Engineer: The target is a bacterial DUF1330 domain-containing protein: MLLGCLTSIFEVIHISIKTEKNLEETKKVPKGYWINHVEEIIDQEAFNRYVTKVNALIERGEFKMIAIGPVAKTQIGAKDMQFAAVAEFETFEKAMSFKSHPDYIDALNELGADEIMSVKRTSCVVSG

The starting nanobody, numbered sequentially along its chain, is: EVQLVESGGGLVQAGGSLRLSCVASGITSGLFFMAWYRQPPGNERDWVATIAFTLPTYADSVKGRFTVSRDNAKNTLYLQMNSLEPEDTATYYCWDLLRNIWGQGTLVTVSS

Predicted starting complex, target first:
Amino acid sequence: MLLGCLTSIFEVIHISIKTEKNLEETKKVPKGYWINHVEEIIDQEAFNRYVTKVNALIERGEFKMIAIGPVAKTQIGAKDMQFAAVAEFETFEKAMSFKSHPDYIDALNELGADEIMSVKRTSCVVSG
Amino acid sequence: EVQLVESGGGLVQAGGSLRLSCVASGITSGLFFMAWYRQPPGNERDWVATIAFTLPTYADSVKGRFTVSRDNAKNTLYLQMNSLEPEDTATYYCWDLLRNIWGQGTLVTVSS
Repeated sequence: MLLGCLTSIFEVIHISIKTEKNLEETKKVPKGYWINHVEEIIDQEAFNRYVTKVNALIERGEFKMIAIGPVAKTQIGAKDMQFAAVAEFETFEKAMSFKSHPDYIDALNELGADEIMSVKRTSCVVSG
Repeated sequence: EVQLVESGGGLVQAGGSLRLSCVASGITSGLFFMAWYRQPPGNERDWVATIAFTLPTYADSVKGRFTVSRDNAKNTLYLQMNSLEPEDTATYYCWDLLRNIWGQGTLVTVSS
């Protein structure tokens, strides 16, 4: 009788401690974000090929879109943008390095040696 | 030439369901930036839903009732409409945002 009660108390305390520790460990690494604005698509077919390859990267989980679509309203700024997107990477380190990833470079090659001939856009990286 | 053709509209009672399809022809790449709009009788077109890559977004009036999806192998965009209400009565259009091409529309009538 006494042993069963002590065992149960120890199990509850142990589970609580383990759960709290796991929560703290899961908060160690900040996410990363690409913030993109497309001003103009100049070569529609090149951009479509680029988008096809980017879609494959999203589907296999390299990053995910958390906001994307046509710009509903330009609140402040000198230029009207057509589209905007926020991509989320599991880590800030991955967001900082992904432009050099071979499969992303393969997608970029669809836009040509000078991307501005195919699309006018801006892109920056921020930490979560 | 790229063309979009909607289908699946019709008459349905309130509370019912319909699935709309939008089939693209003359396209060699996928349908990655697509939207559904609707035009109620005597009104302007209203945004319903967008799917961009794998991310769907919805107008507040249809959240939880409508689901947009895409099958790129069939070059088809879908709109699953559940818990339909009389205010959902409209002509529904698909739009390819990148190519700026609209379909001809399919009429949905929801009766009380």

Analyst: All structures and outcomes here are computed predictions, with no experimental check.

Engineer: Is S29D/T54D likely to make the binder stickier toward the target?

Analyst: Yes, likely stickier. In CDR1, Ser29 only grazes the target's Asn48 and Thr52, while Asp29 rests against Asn48 and makes a backbone hydrogen bond to Thr52. In CDR2, position 54 stays marginal. The closer CDR1 contact may explain the gain, though neither substitution is isolated. Both enter the parent sequence, the best design so far, on which each step builds.

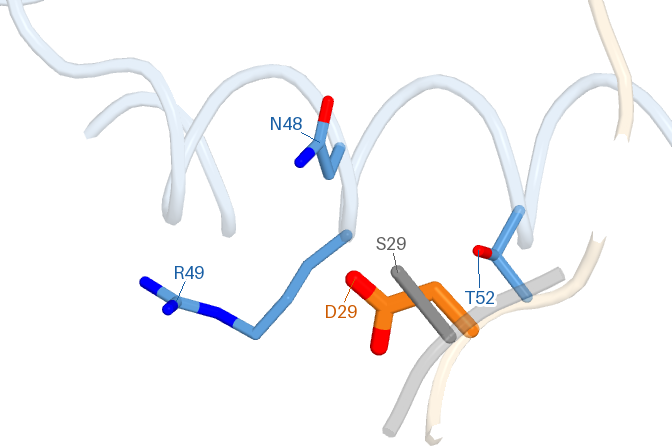
S29D is shown near Asn48, Arg49 and Thr52, with the old side chain gray, the new one orange and target residues blue. Only one of the repeated predictions is pictured each time, with dashes for its possible hydrogen bonds; some don't hold up in repeat predictions, and the text doesn't count them.

Engineer: Rank A52T/L98I against the parent sequence: which binds more strongly?

Analyst: The parent sequence is predicted to. Thr52 in CDR2 adds a hydrogen bond to the backbone of target Ile68, and Ile98 in CDR3 trades target Val51 for Ile41. These contacts don't explain the decline.

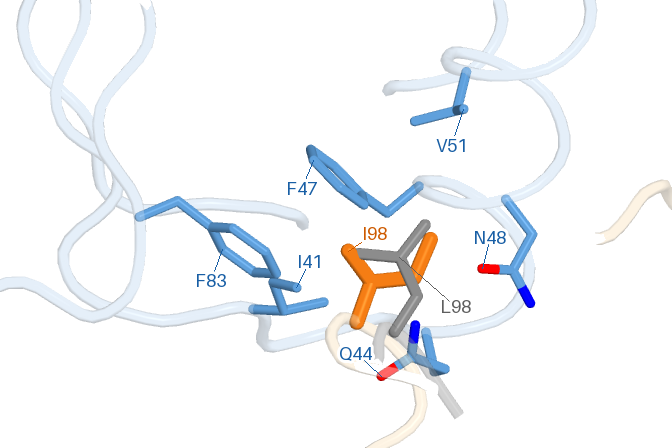
L98I is shown among target Ile41, Gln44, Phe47, Val51 and Phe83.

Engineer: How would you sort A52W: stronger binder, weaker binder or no change?

Analyst: A much weaker binder, as modelled. Ala52 touches only target Ile68, whereas tryptophan also reaches Gly69, Pro70 and Phe83. The binder's Leu97 loses Pro70, suggesting that the bulky ring crowds CDR3.

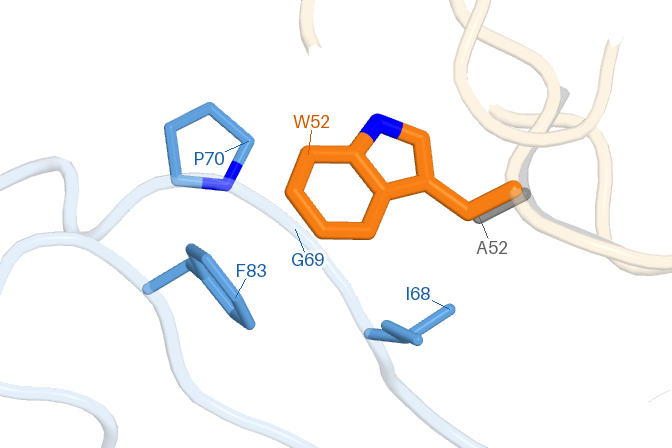
A52W is shown beside target Ile68, Gly69, Pro70 and Phe83.

Engineer: Is F53R/D54N likely to make the binder stickier?

Analyst: No, likely far less sticky. In CDR2, Phe53 lies against the target's Val51, Val54, Asn55, Ile58, Met65 and Ile68, between helix and strand. The variant cannot be placed reliably, but a charge probably suits that largely hydrophobic patch poorly.

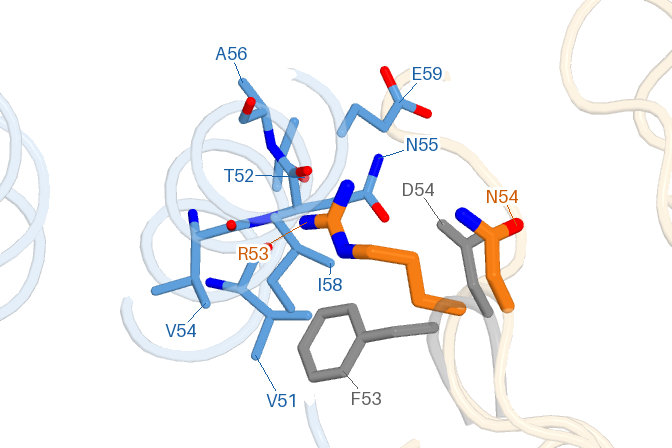
F53R/D54N is overlaid on the parent's pose near target Val51, Val54, Asn55, Ile58 and Glu59.

Engineer: Which binds more strongly, D29Q/F33Y or the parent sequence?

Analyst: The parent sequence, by a wide predicted margin. Its Asp29 meets target Asn48 and Thr52, and its Phe33, also in CDR1, meets target Ile68. A hydroxyl may be unwelcome beside that nonpolar residue, but the variant has no dependable binding geometry, and either substitution could be responsible.

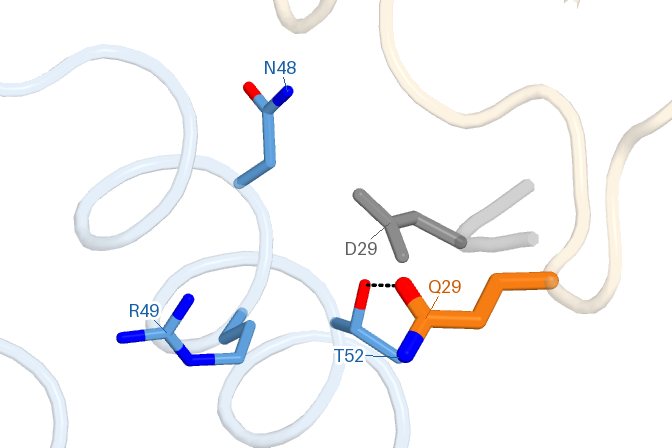
D29Q is shown near target Asn48, Arg49 and Thr52.

Engineer: Where does D29Y/D54T fall: stronger, weaker or unchanged?

Analyst: Weaker, in the prediction. Tyr29 hydrogen-bonds to target Asn48 but gives up the backbone bond to Thr52, while Thr54 settles against target Ile58. The lost bond may outweigh those gains.

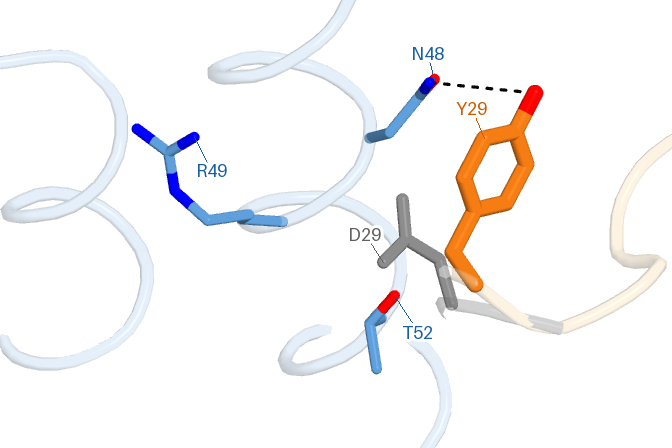
D29Y is shown beside target Asn48, Arg49 and Thr52.

Engineer: Should D54A/L98F make the binder stickier?

Analyst: Yes, likely stickier, and both join the parent sequence. Phe98 keeps leucine's backbone hydrogen bond to target Gln44 and its contacts with Phe47, Val51 and Phe83. Ala54 has no lasting contact, and the binder's Phe33 gains target Gly69. A ring may fit well among aromatic neighbours, or removing an acid near target Glu59 may help.

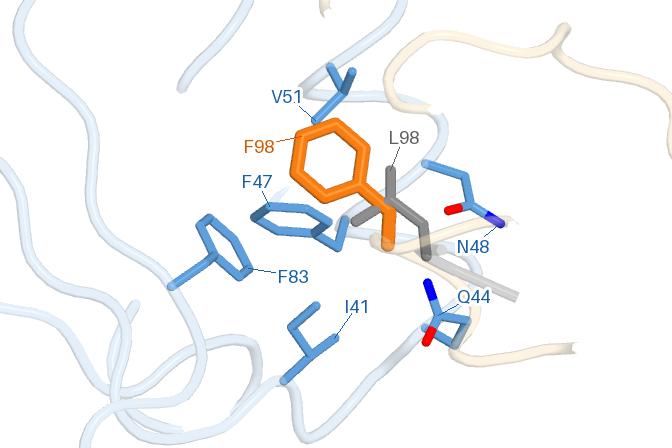
L98F is shown among target Gln44, Phe47, Val51 and Phe83.

Engineer: How does D29F/L55I/R99E rank against the parent sequence?

Analyst: The parent sequence is expected to bind far more strongly. There, Asp29 touches target Asn48, Leu55 in CDR2 lies on the target strand at Ile66 and Ala67, and Arg99 in CDR3 brushes target Gln44 and Asn48. Size, branching and charge change together, and the variant's placement is uncertain, so the cause stays open.

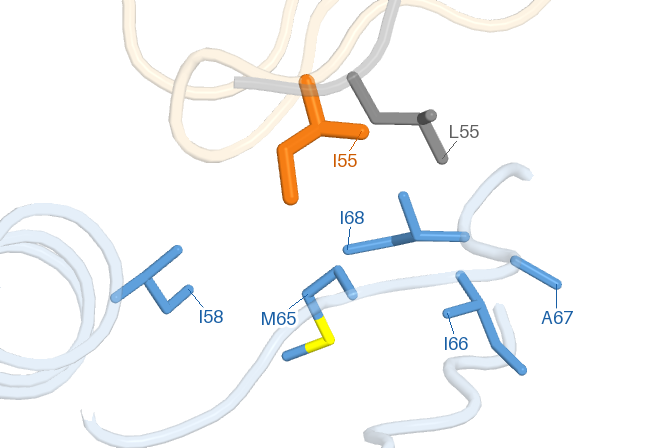
L55I is shown near target Ile58, Met65, Ile66, Ala67 and Ile68.

Engineer: Sort L55N/R99T: stronger, weaker or no change?

Analyst: Much weaker, by prediction. Asn55 loses leucine's hold on target Ile66 and Ala67 and only skims Met65, although Thr99 comes to rest on target Gln44. The strand seems to prefer a hydrophobic partner, but losing the arginine could also matter.

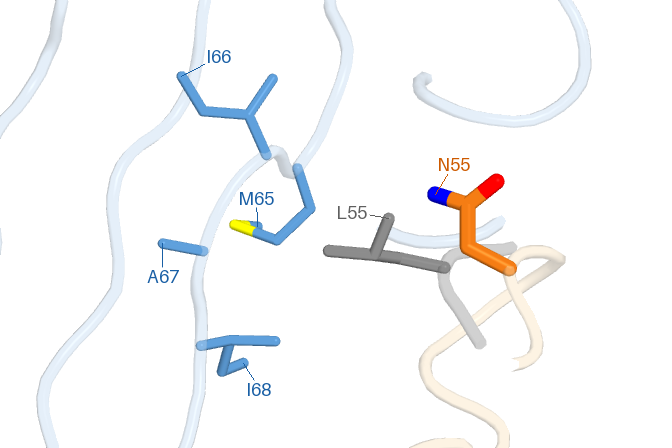
L55N is shown along target Met65, Ile66, Ala67 and Ile68.

Engineer: Is F32V/R99Y likely to be stickier?

Analyst: No, likely much less sticky. Phe32 in CDR1 covers Val51, Thr52 and Asn55 on the target helix. Valine may be too short to span that surface, though without a trustworthy pose its effect cannot be separated from that of Tyr99.

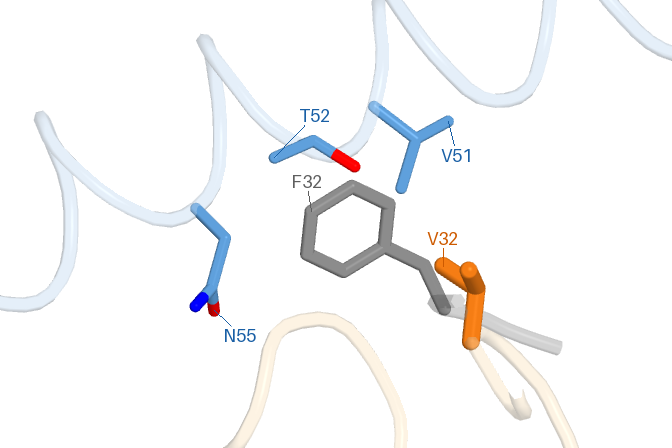
F32V is shown beside target Val51, Thr52 and Asn55.

Engineer: Which ranks higher for binding, F32L/F98L or the parent sequence?

Analyst: The parent sequence is modelled as far stronger. Leu32 touches the same helix residues as phenylalanine. Leu98 keeps target Phe47 and Phe83 but loses Val51 and the hydrogen bond to Gln44. Leucine makes both those contacts in an earlier parent, so their loss may be a knock-on effect of F32L.

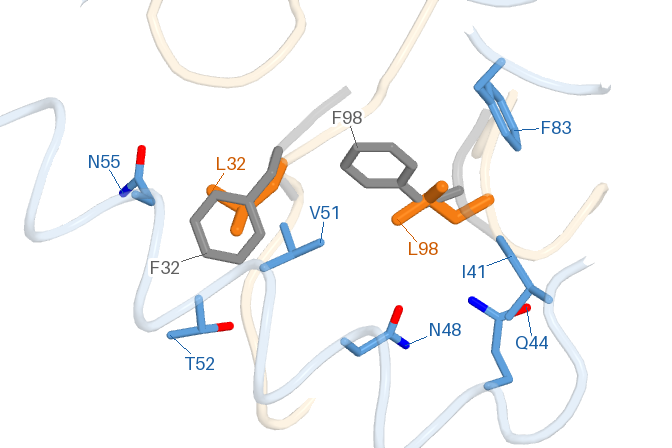
F32L/F98L is shown with target Gln44, Val51, Thr52, Asn55 and Phe83.

Engineer: Is D29T/W95F/F98M a stronger binder, a weaker one or no different?

Analyst: A far weaker one, as computed. Thr29 hardly reaches the target, Phe95 in CDR3 loses tryptophan's contact with target Pro70, and Met98 gains target Asn48 but leaves Phe47 and Phe83. Thinner packing at several sites plausibly adds up.

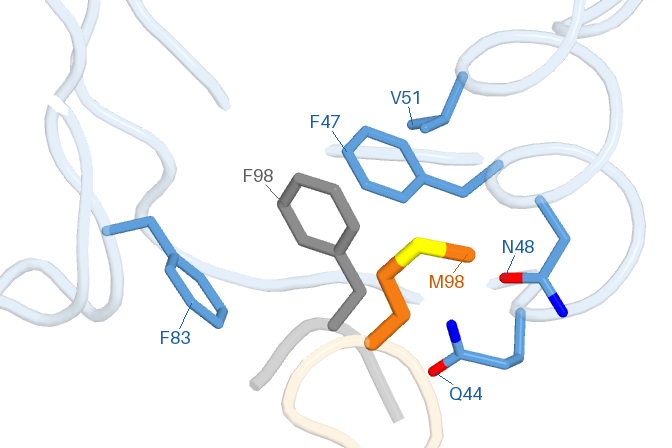
F98M is shown among target Gln44, Phe47, Asn48, Val51 and Phe83.

Engineer: Would F53Y/F98Y/R99F make the binder stickier?

Analyst: No, likely far less sticky. The parent's Phe53 and Phe98 both occupy mostly nonpolar patches, where burying a hydroxyl could be costly. That remains an inference, since the variant finds no convincing pose and also loses the charge at 99.

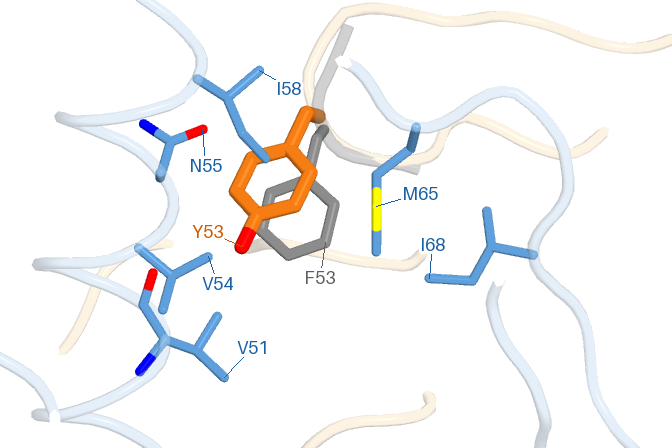
F53Y is overlaid on the parent's pose among target Val51, Val54, Asn55, Ile58, Met65 and Ile68.

Engineer: Rank F32L alone against the parent sequence.

Analyst: The parent sequence is predicted to bind much more strongly. Leu32 still meets target Val51, Thr52 and Asn55, while the binder's Leu97 loses target Phe83. The broad, flat ring may seat the binder on the helix in a way leucine cannot. This substitution could by itself account for the F32L/F98L result.

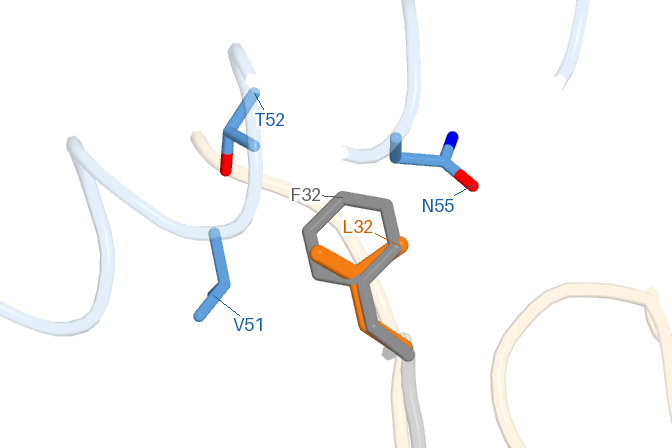
F32L is shown against target Val51, Thr52 and Asn55.

Engineer: Which bin takes A52M/F53D: stronger, weaker or unchanged?

Analyst: Weaker, with a large predicted drop. No reliable pose emerges, but aspartate would put a charge where Phe53 meets the target's hydrophobic side chains, and methionine would add bulk beside target Ile68. Either could hurt.

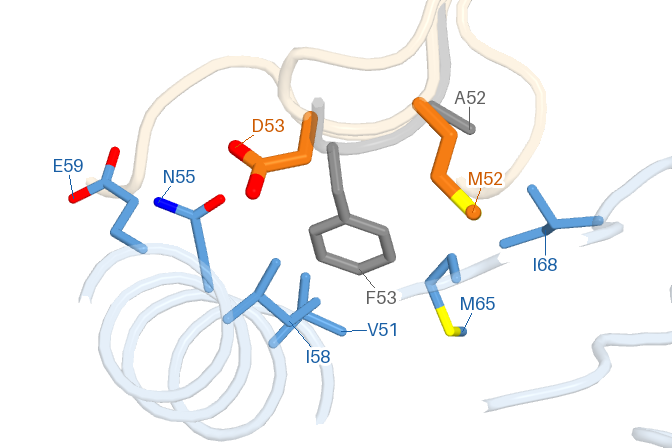
A52M/F53D is overlaid on the parent's pose near target Val51, Asn55, Ile58, Met65 and Ile68.

Engineer: Is A54L likely to make the binder stickier?

Analyst: Yes, likely stickier, so it enters the parent sequence. Where alanine has no stable contact, Leu54 reaches target Ile58 and Glu59. Its longer nonpolar side chain probably extends the packing along the helix, and here the gain belongs to a single substitution.

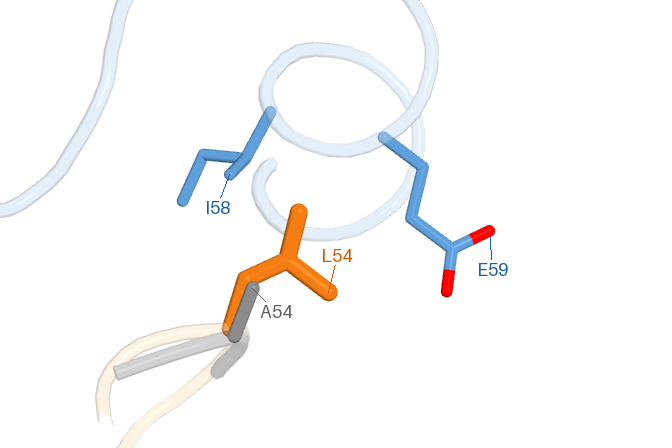
A54L is shown beside target Ile58 and Glu59.

Engineer: Which binds more strongly, F53W/L97F/F98L or the parent sequence?

Analyst: The variant appears stronger in the prediction, and all three substitutions are kept. Trp53 retains phenylalanine's contacts and adds a hydrogen bond to the backbone of target Val51, presumably through its ring NH. Phe97 extends from target Pro70 to Gly69 and Phe83. Leu98 gives up Phe83, gains Asn48 and keeps its backbone bond to Gln44. The larger Phe97 may compensate for the smaller Leu98, but no substitution can take the credit alone.

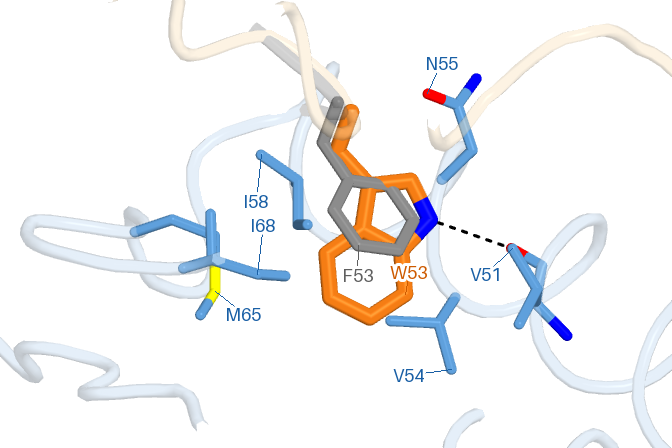
F53W is shown among target Val51, Val54, Asn55, Ile58, Met65 and Ile68.

Engineer: Which design is best overall?

Analyst: That one. It differs from the start by S29D/F53W/T54L/L97F and is predicted to bind far more strongly, with a confidently modelled interface.

Its sequence is: EVQLVESGGGLVQAGGSLRLSCVASGITDGLFFMAWYRQPPGNERDWVATIAWLLPTYADSVKGRFTVSRDNAKNTLYLQMNSLEPEDTATYYCWDFLRNIWGQGTLVTVSS

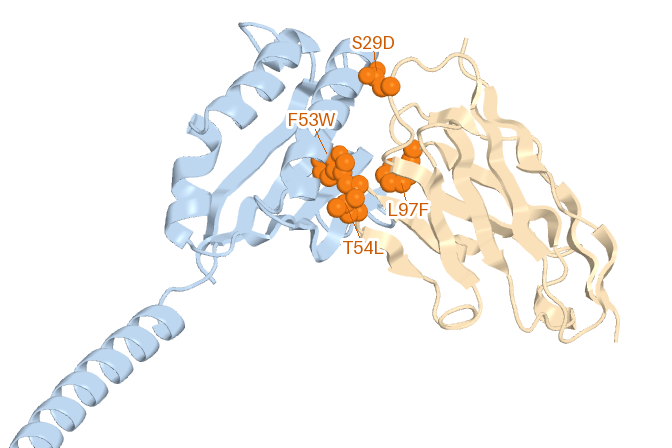
The whole final complex is shown with the target pale blue, the binder pale orange and the side chains that differ from the start as orange spheres.

Engineer: What does this target want from a binder?

Analyst: The predictions favor hydrophobic packing across its helix and strands, supported by hydrogen bonds involving the backbone. At the centre, they favor tryptophan or phenylalanine at binder position 53, against target Val51, Ile58, Met65 and Ile68. The binder's Phe32 and Leu54 cover the helix, and each is backed by a single-substitution step. Its Phe33, small Ala52 and Leu55 line the strand around target Ile68.

In CDR3, they favor Trp95 and Phe97 over target Pro70, with leucine or phenylalanine at 98 against target Phe47, depending on its neighbours. At the rim, the binder's Asp29 hydrogen-bonds to target Thr52, despite the like charge of Glu45 nearby.

They argue most clearly against shrinking Phe32 or putting tryptophan at 52. Less directly, since these come in combined steps, they disfavor charges at 53, tyrosine at 33, 53 or 98, a polar residue at 55 and a smaller ring at 95.